Biochemist: The target is a DUF4926 domain-containing protein, and the site spans strands, helices and a loop. The binder is a nanobody.

Target sequence: MDERFLVELTYKGEVLKYDAEVRNYGYVQKVAVDIDGLLVQFEPDEEGCYRALISPEQVNSKDNKLEIGLLQAIAQKLESLQP

Starting nanobody: QVQLVESGGGLVQPGGSLRLSCAASGFTLSPDNVMFMGWFRQAPGQGLEAVAAILIAGDSTYYADSVKGRFTISRDNSKNTLYLQMNSLRAEDTAVYYCAATLEGVVLNPSFFDYWGQGTLVTVSS

Predicted starting complex, target first:
């Protein structure tokens, strides 16, 4: 059963809240974060650092404004939530 | 075999300009082969700092606050080359500049980059 939670962070002076869901794949966890309707997967390495997994379709969507800085801030927040 | 080779470094006076090049070989600059490329720098006695980065598929860019407005990242797919145009250079820009690439994922943490160049020295001094 996958865990759902809220990712709350401050970015460029604004408090942002995104719904997130932990997905377990055996020995690997991924976190799916809903960024204003765009579902972005975050994948940890063995040290618990996260990166955003983005498809070319997501990058080329004219309806979505993915900022590299926002993705980095979300990754850093996920890293801070680890025990 | 993937290689990244930087060039264009050198000595320049404050206020000057340099353009760094990163020639890629062993892959093409396309989303099928590489998702995210960037420039990192390391000043003497300091850690690596992300300077600028670009998503290959959509040309979304990132700039560190310290270089925003002065540096421009770009690419030329016909030459399989990534560029960093550095204008209004300052003494604090002195560093070894590295080109780096990752095949998937977006993050500015150096540990996620799969390929690195050997670096090119930029010295900004009177």
């Amino acid at each position: 059963m996958d865990e759902r939670f809220l990712v709350e962070l401050t970015y460029k002076g604004e408090v942002l809240k995104y719904d997130a869901e932990v997905r377990n794949y055996g020995y690997v966890q991924k976190v799916a974060v809903d960024i204003d309707g765009l579902l972005v997967q975050f994948e940890p390495d063995e040290e618990g650092c996260y990166r955003a997994l983005i498809s070319p379709e997501q990058v080329n969507s004219k309806d979505n404004k993915l900022e590299i800085g926002l993705l980095q801030a979300i990754a850093q927040k996920l890293e801070s939530l680890q025990p | 075999q993937v290689q990244l080779v930087e060039s264009g470094g050198g000595l320049v006076q404050p206020g000057g300009s340099l353009r760094l090049s990163c020639a890629a070989s062993g892959f093409t600059l396309s989303p099928d082969n590489v998702m995210f490329m960037g420039w990192f720098r390391q000043a003497p006695g300091q850690g690596l700092e992300a300077v600028a980065a670009i998503l290959i598929a959509g040309d979304s860019t990132y700039y560190a606050d310290s270089v925003k407005g002065r540096f421009t990242i770009s690419r030329d797919n016909s030459k399989n080359t990534l560029y960093l145009q550095m204008n209004s250079l300052r003494a604090e820009d002195t560093a070894v500049y590295y080109c780096a690439a990752t095949l998937e994922g977006v993050v500015l943490n150096p540990s996620f980059f799969d390929y690195w160049g050997q670096g090119t020295l930029v010295t900004v001094s009177s």

Structural biologist: Every structure and binding effect here is computed, not measured. The nanobody's CDR3 lies against the target's strands, its V106 pairing backbones with target A52 and packing against target I54, I68 and L71. CDR1 and CDR2 meet target P56, V59 and I68.

Biochemist: In the first round, would the CDR3 replacement F112→W cost the nanobody grip?

Structural biologist: No, its predicted grip tightens, making this the parent, the design we build on. Phenylalanine rests against target D45, C49, Y50 and R51. Tryptophan reaches target E43 and P44 too, and trades packing against C49 for a hydrogen bond to its backbone. The broader ring and its NH probably suit these strands.

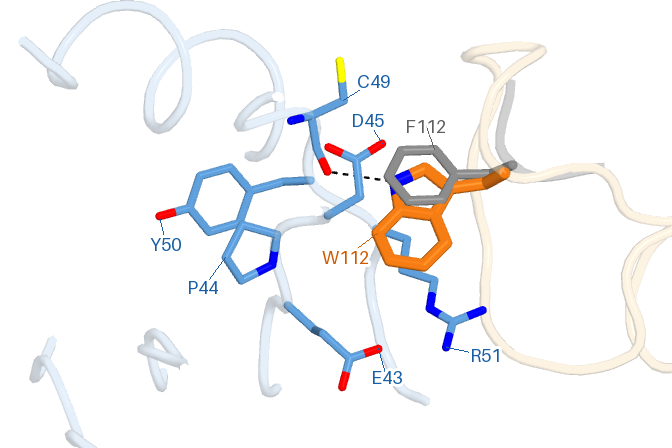
F112→W beside target E43, P44 and C49, with the old side chain gray, the new orange and target residues blue. These views use one predicted model apiece and draw its polar contacts as dashes; the text follows the consensus of the predictions, so the two can differ.

Biochemist: How does N109→Y, also in CDR3, fare against the parent?

Structural biologist: About equally in the prediction, so asparagine stays. Both touch target C49, and tyrosine adds a hydrogen bond to target E79. Packing elsewhere is gained at target I68 but lost at I54 and Y50, perhaps cancelling any benefit.

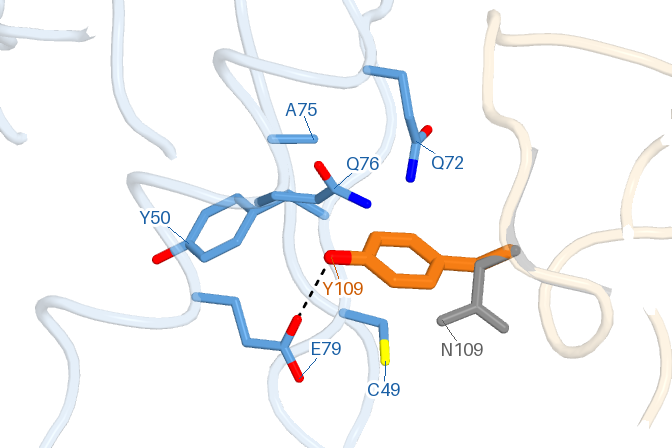
N109→Y beside target C49 and E79.

Biochemist: Does V107→S in CDR3 tend to improve or spoil binding?

Structural biologist: It tends to improve predicted binding and is carried forward. Either side chain lies against target R51, so that contact doesn't explain it. Binder A57 and L108 now meet target V59 and I68 respectively, suggesting better seating overall.

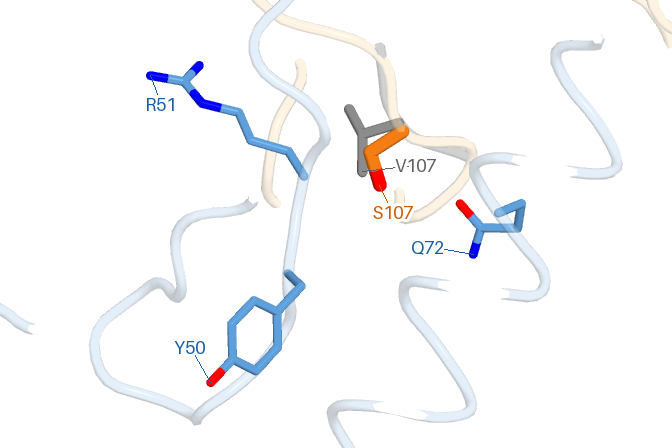
V107→S beside target Y50 and R51.

Biochemist: What is your estimate for G105→E in CDR3?

Structural biologist: It likely impairs binding severely, so the parent stands. Glycine only grazes target R51, A52 and L53, and with glutamate the nanobody cannot be placed reliably. There may be no room for a side chain.

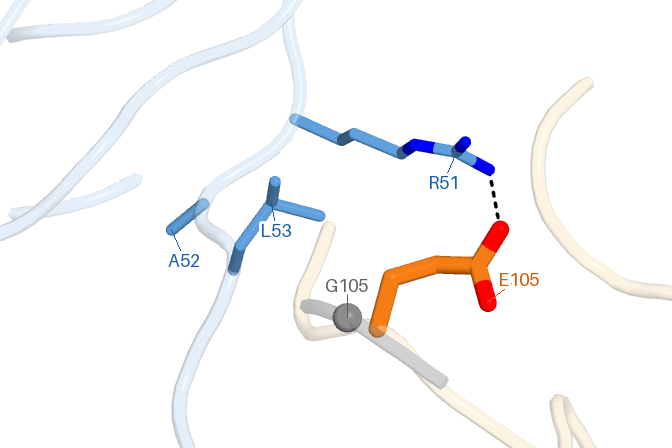
G105→E beside target R51, A52 and L53.

Biochemist: Could G105→Q cost some grip?

Structural biologist: Yes, the modelled grip loosens sharply, and glycine stays. Glutamine hydrogen-bonds to target R51, but binder E104 loses its backbone bond to that residue and binder S111 its bond to target D45. Even an uncharged side chain seems to disturb the loop.

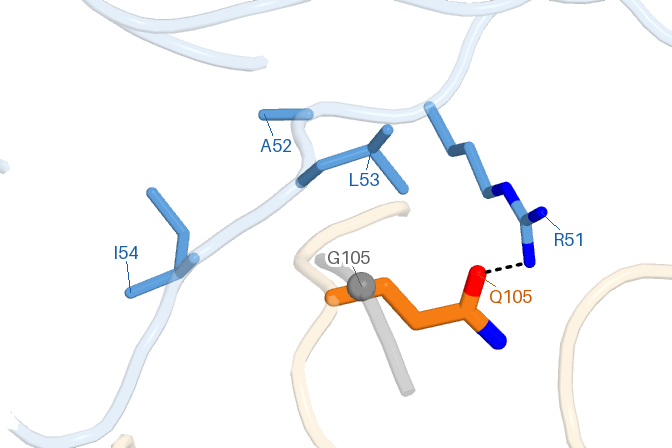
G105→Q beside target R51 through I54.

Biochemist: If A57→D were made in CDR2, would the nanobody lose grip?

Structural biologist: No, the predicted grip stays about the same, and we keep alanine. Packing against target V59 gives way to a hydrogen bond with target N60, apparently an even trade.

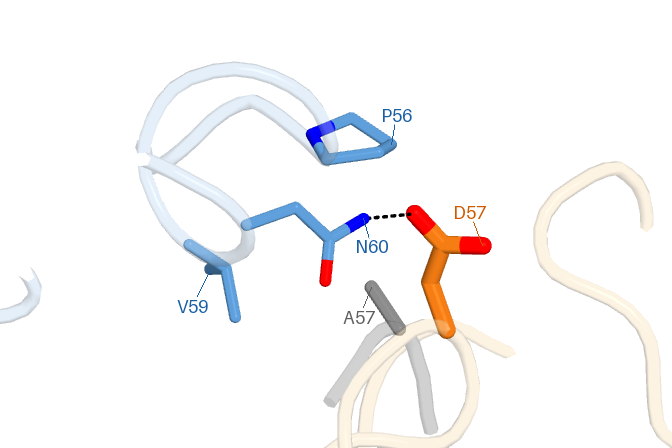
A57→D beside target V59 and N60.

Biochemist: Briefly, how does Y62→F in CDR2 fare?

Structural biologist: About equally by computation, so the parent is unchanged. Both rings lean on target I68, and phenylalanine also meets target G69. The hydroxyl seems dispensable.

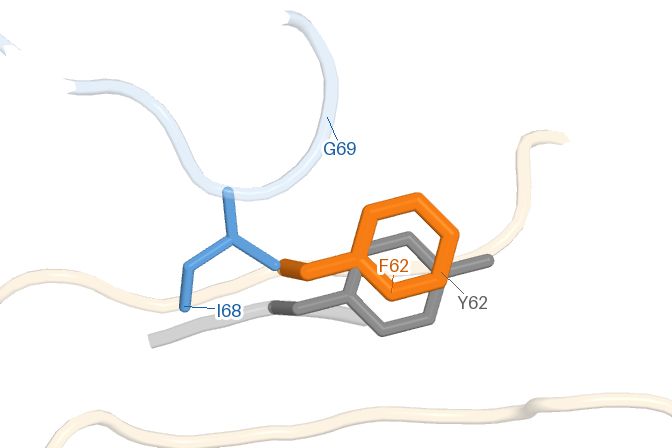
Y62→F beside target I68 and G69.

Biochemist: Does S111→H in CDR3 help or spoil binding?

Structural biologist: It is predicted to do neither, and serine remains. Histidine preserves the hydrogen bond to target D45 and adds packing against target D45 and C49, with no evident benefit.

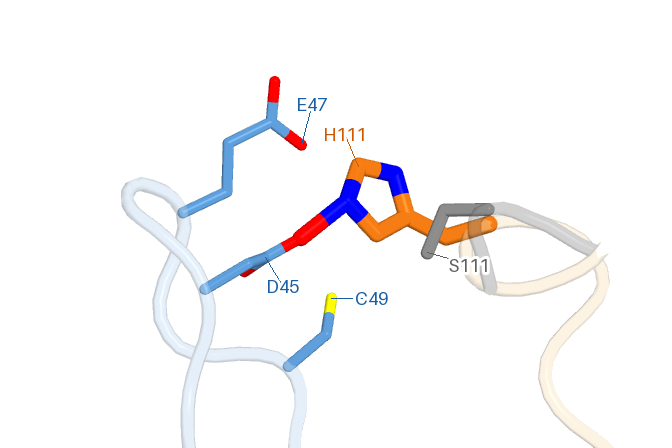
S111→H beside target D45 and C49.

Biochemist: Would you expect G105→F to improve, impair or maintain binding?

Structural biologist: I expect it to impair binding greatly, so it is dropped. Glycine's light touch on target R51 through L53 gives way to a complex with no dependable arrangement. Acidic, neutral polar and aromatic replacements all suffer, suggesting a need for glycine's small size or backbone freedom.

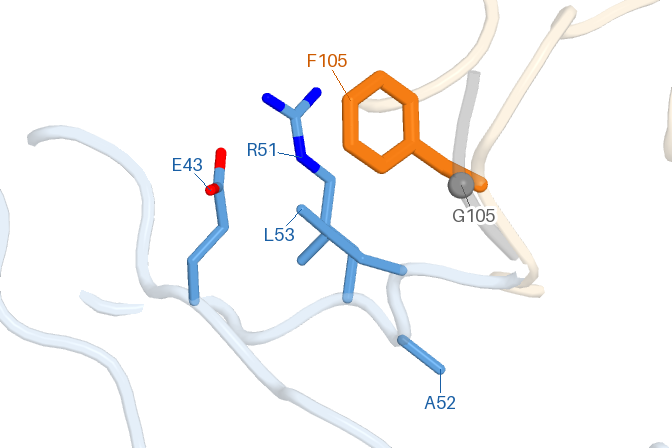
G105→F beside target R51, A52 and L53.

Biochemist: Could L108→Y in CDR3 cost the binder some grip?

Structural biologist: Yes, a great deal in the prediction, so leucine stays. Tyrosine hydrogen-bonds to the backbone of target I68 and G69 but gives up leucine's packing against I68, while binder V106 loses target L71. The polar bonds apparently cannot repay the lost hydrophobic contact.

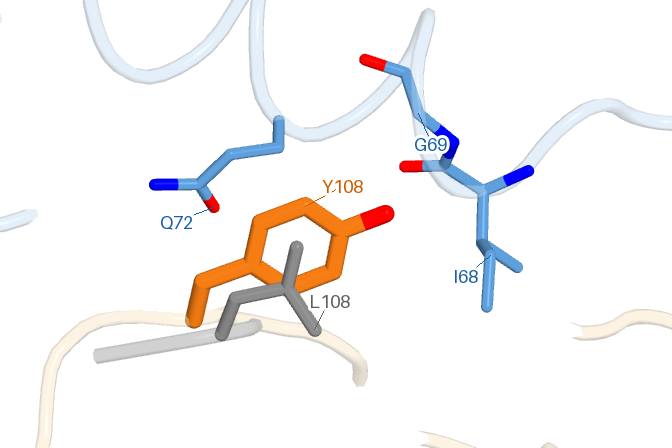
L108→Y beside target I68, G69 and Q72.

Biochemist: Would an L108→V variant lose grip?

Structural biologist: Yes, its computed grip loosens, though less drastically, and the parent stands. Valine keeps the packing and backbone hydrogen bond with target Q72 but misses target I68, probably because it is shorter.

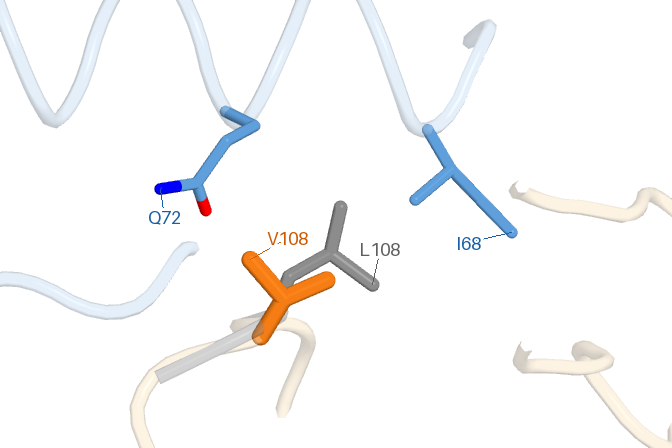
L108→V beside target I68 and Q72.

Biochemist: How does N109→Y fare on the present parent?

Structural biologist: It is predicted to fare better and becomes the new parent. Where asparagine meets only target C49, tyrosine also lies against target Y50, Q72 and E79, hydrogen-bonding to E79. The background differs from the earlier round only by binder S107, which may let the ring settle more fully.

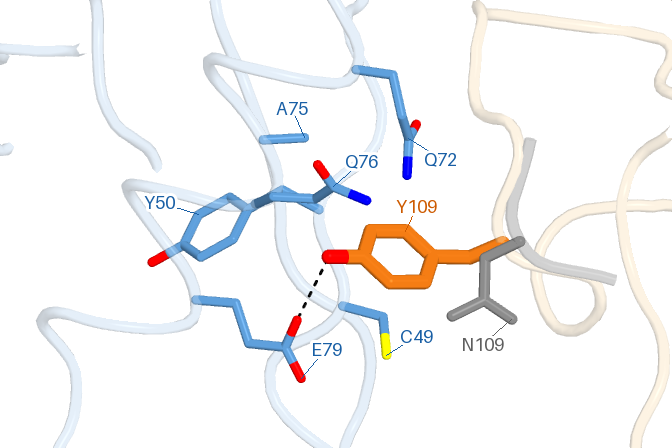
N109→Y beside target C49, Y50, Q72 and E79.

Biochemist: Does W112→Y tend to improve or spoil binding?

Structural biologist: It tends to spoil modelled binding, so tryptophan is retained. Tyrosine hydrogen-bonds to the backbone of target E43, D45 and C49, but no longer packs against target E43 and P44. Binder Y109 also loses packing with target Y50 and E79. Broad coverage seems worth more here than extra hydrogen bonds.

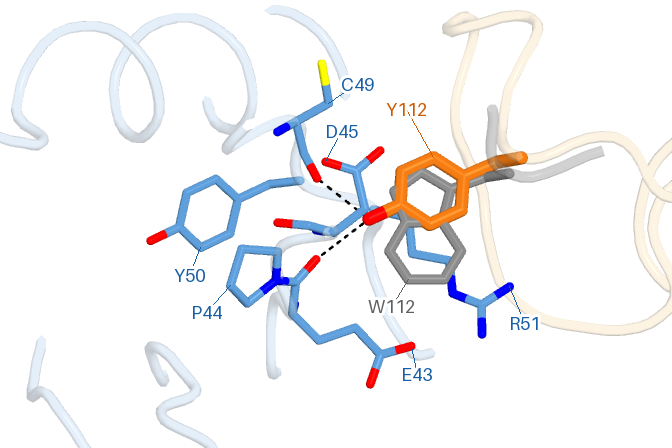
W112→Y beside target E43, P44, D45 and C49.

Biochemist: What is your estimate for F36→L in CDR1 together with T61→D in CDR2?

Structural biologist: The pair is predicted to improve binding, and both enter the parent. Leucine sits against target I68 as phenylalanine does, while binder position 61 only brushes it either way. The contacts don't explain the gain, and neither replacement can be credited alone.

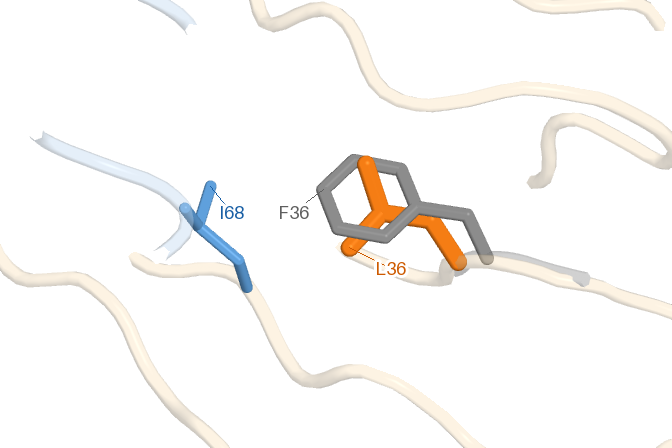
F36→L beside target I68.

Biochemist: Could S107→D cost some grip?

Structural biologist: Yes, the predicted grip loosens greatly, so serine stays. In this parent, serine hydrogen-bonds to the backbone of target Y50. Aspartate remains against target R51 but loses that bond, and binder Y109 loses contact with target Y50 and Q72. A carboxylate may be a poor substitute for a hydroxyl that can donate a hydrogen bond.

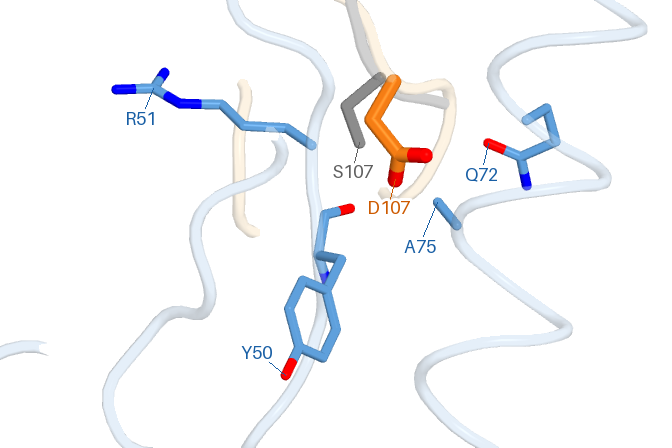
S107→D beside target Y50, R51 and Q72.

Biochemist: If A57→S were made, would the nanobody lose grip?

Structural biologist: No, the expected grip is about the same, and alanine remains. Both only skim target V59 and N60, with serine also near target P56, so this position looks peripheral.

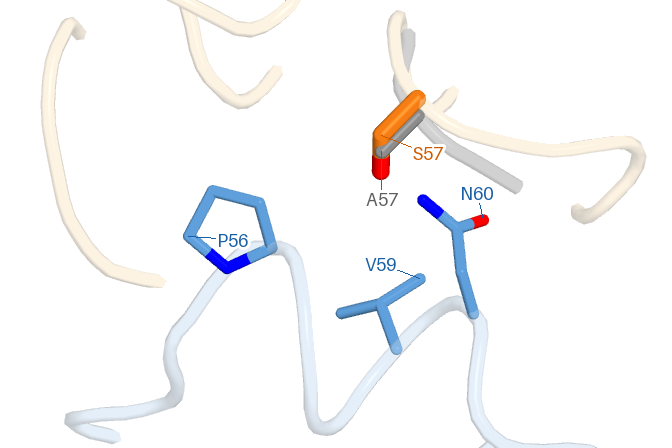
A57→S beside target P56, V59 and N60.

Biochemist: Which variant ranks highest overall?

Structural biologist: The one carrying F36→L, T61→D, V107→S, N109→Y and F112→W. Its predicted binding is far better than the starting nanobody's, and its interface is modelled with confidence.

Its sequence: QVQLVESGGGLVQPGGSLRLSCAASGFTLSPDNVMLMGWFRQAPGQGLEAVAAILIAGDSDYYADSVKGRFTISRDNSKNTLYLQMNSLRAEDTAVYYCAATLEGVSLYPSWFDYWGQGTLVTVSS

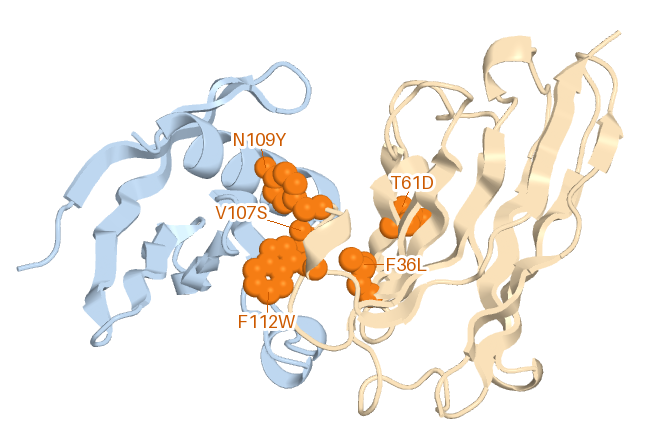
The whole final complex, target pale blue and binder pale orange, with side chains that differ from the start as orange spheres.

Biochemist: So what does this target want from a binder?

Structural biologist: The predictions favor an interface carried by CDR3. That means tryptophan at binder 112 to cover the strands around target P44, and tyrosine at 109 to reach target E79, paired with a small, neutral serine at 107. They favor leucine at binder 108 against target I68, a hydrophobic focus shared by binder L36, L55, Y62 and V106. Binder E104 and V106 supply backbone hydrogen bonds, though neither is varied here.

Binder positions 57, 62 and 111 tolerate the replacements tried without gaining from them. The predictions argue against replacing binder G105, putting aspartate at 107, shortening the leucine at 108, or trading packing at 108 or 112 for extra hydrogen bonds.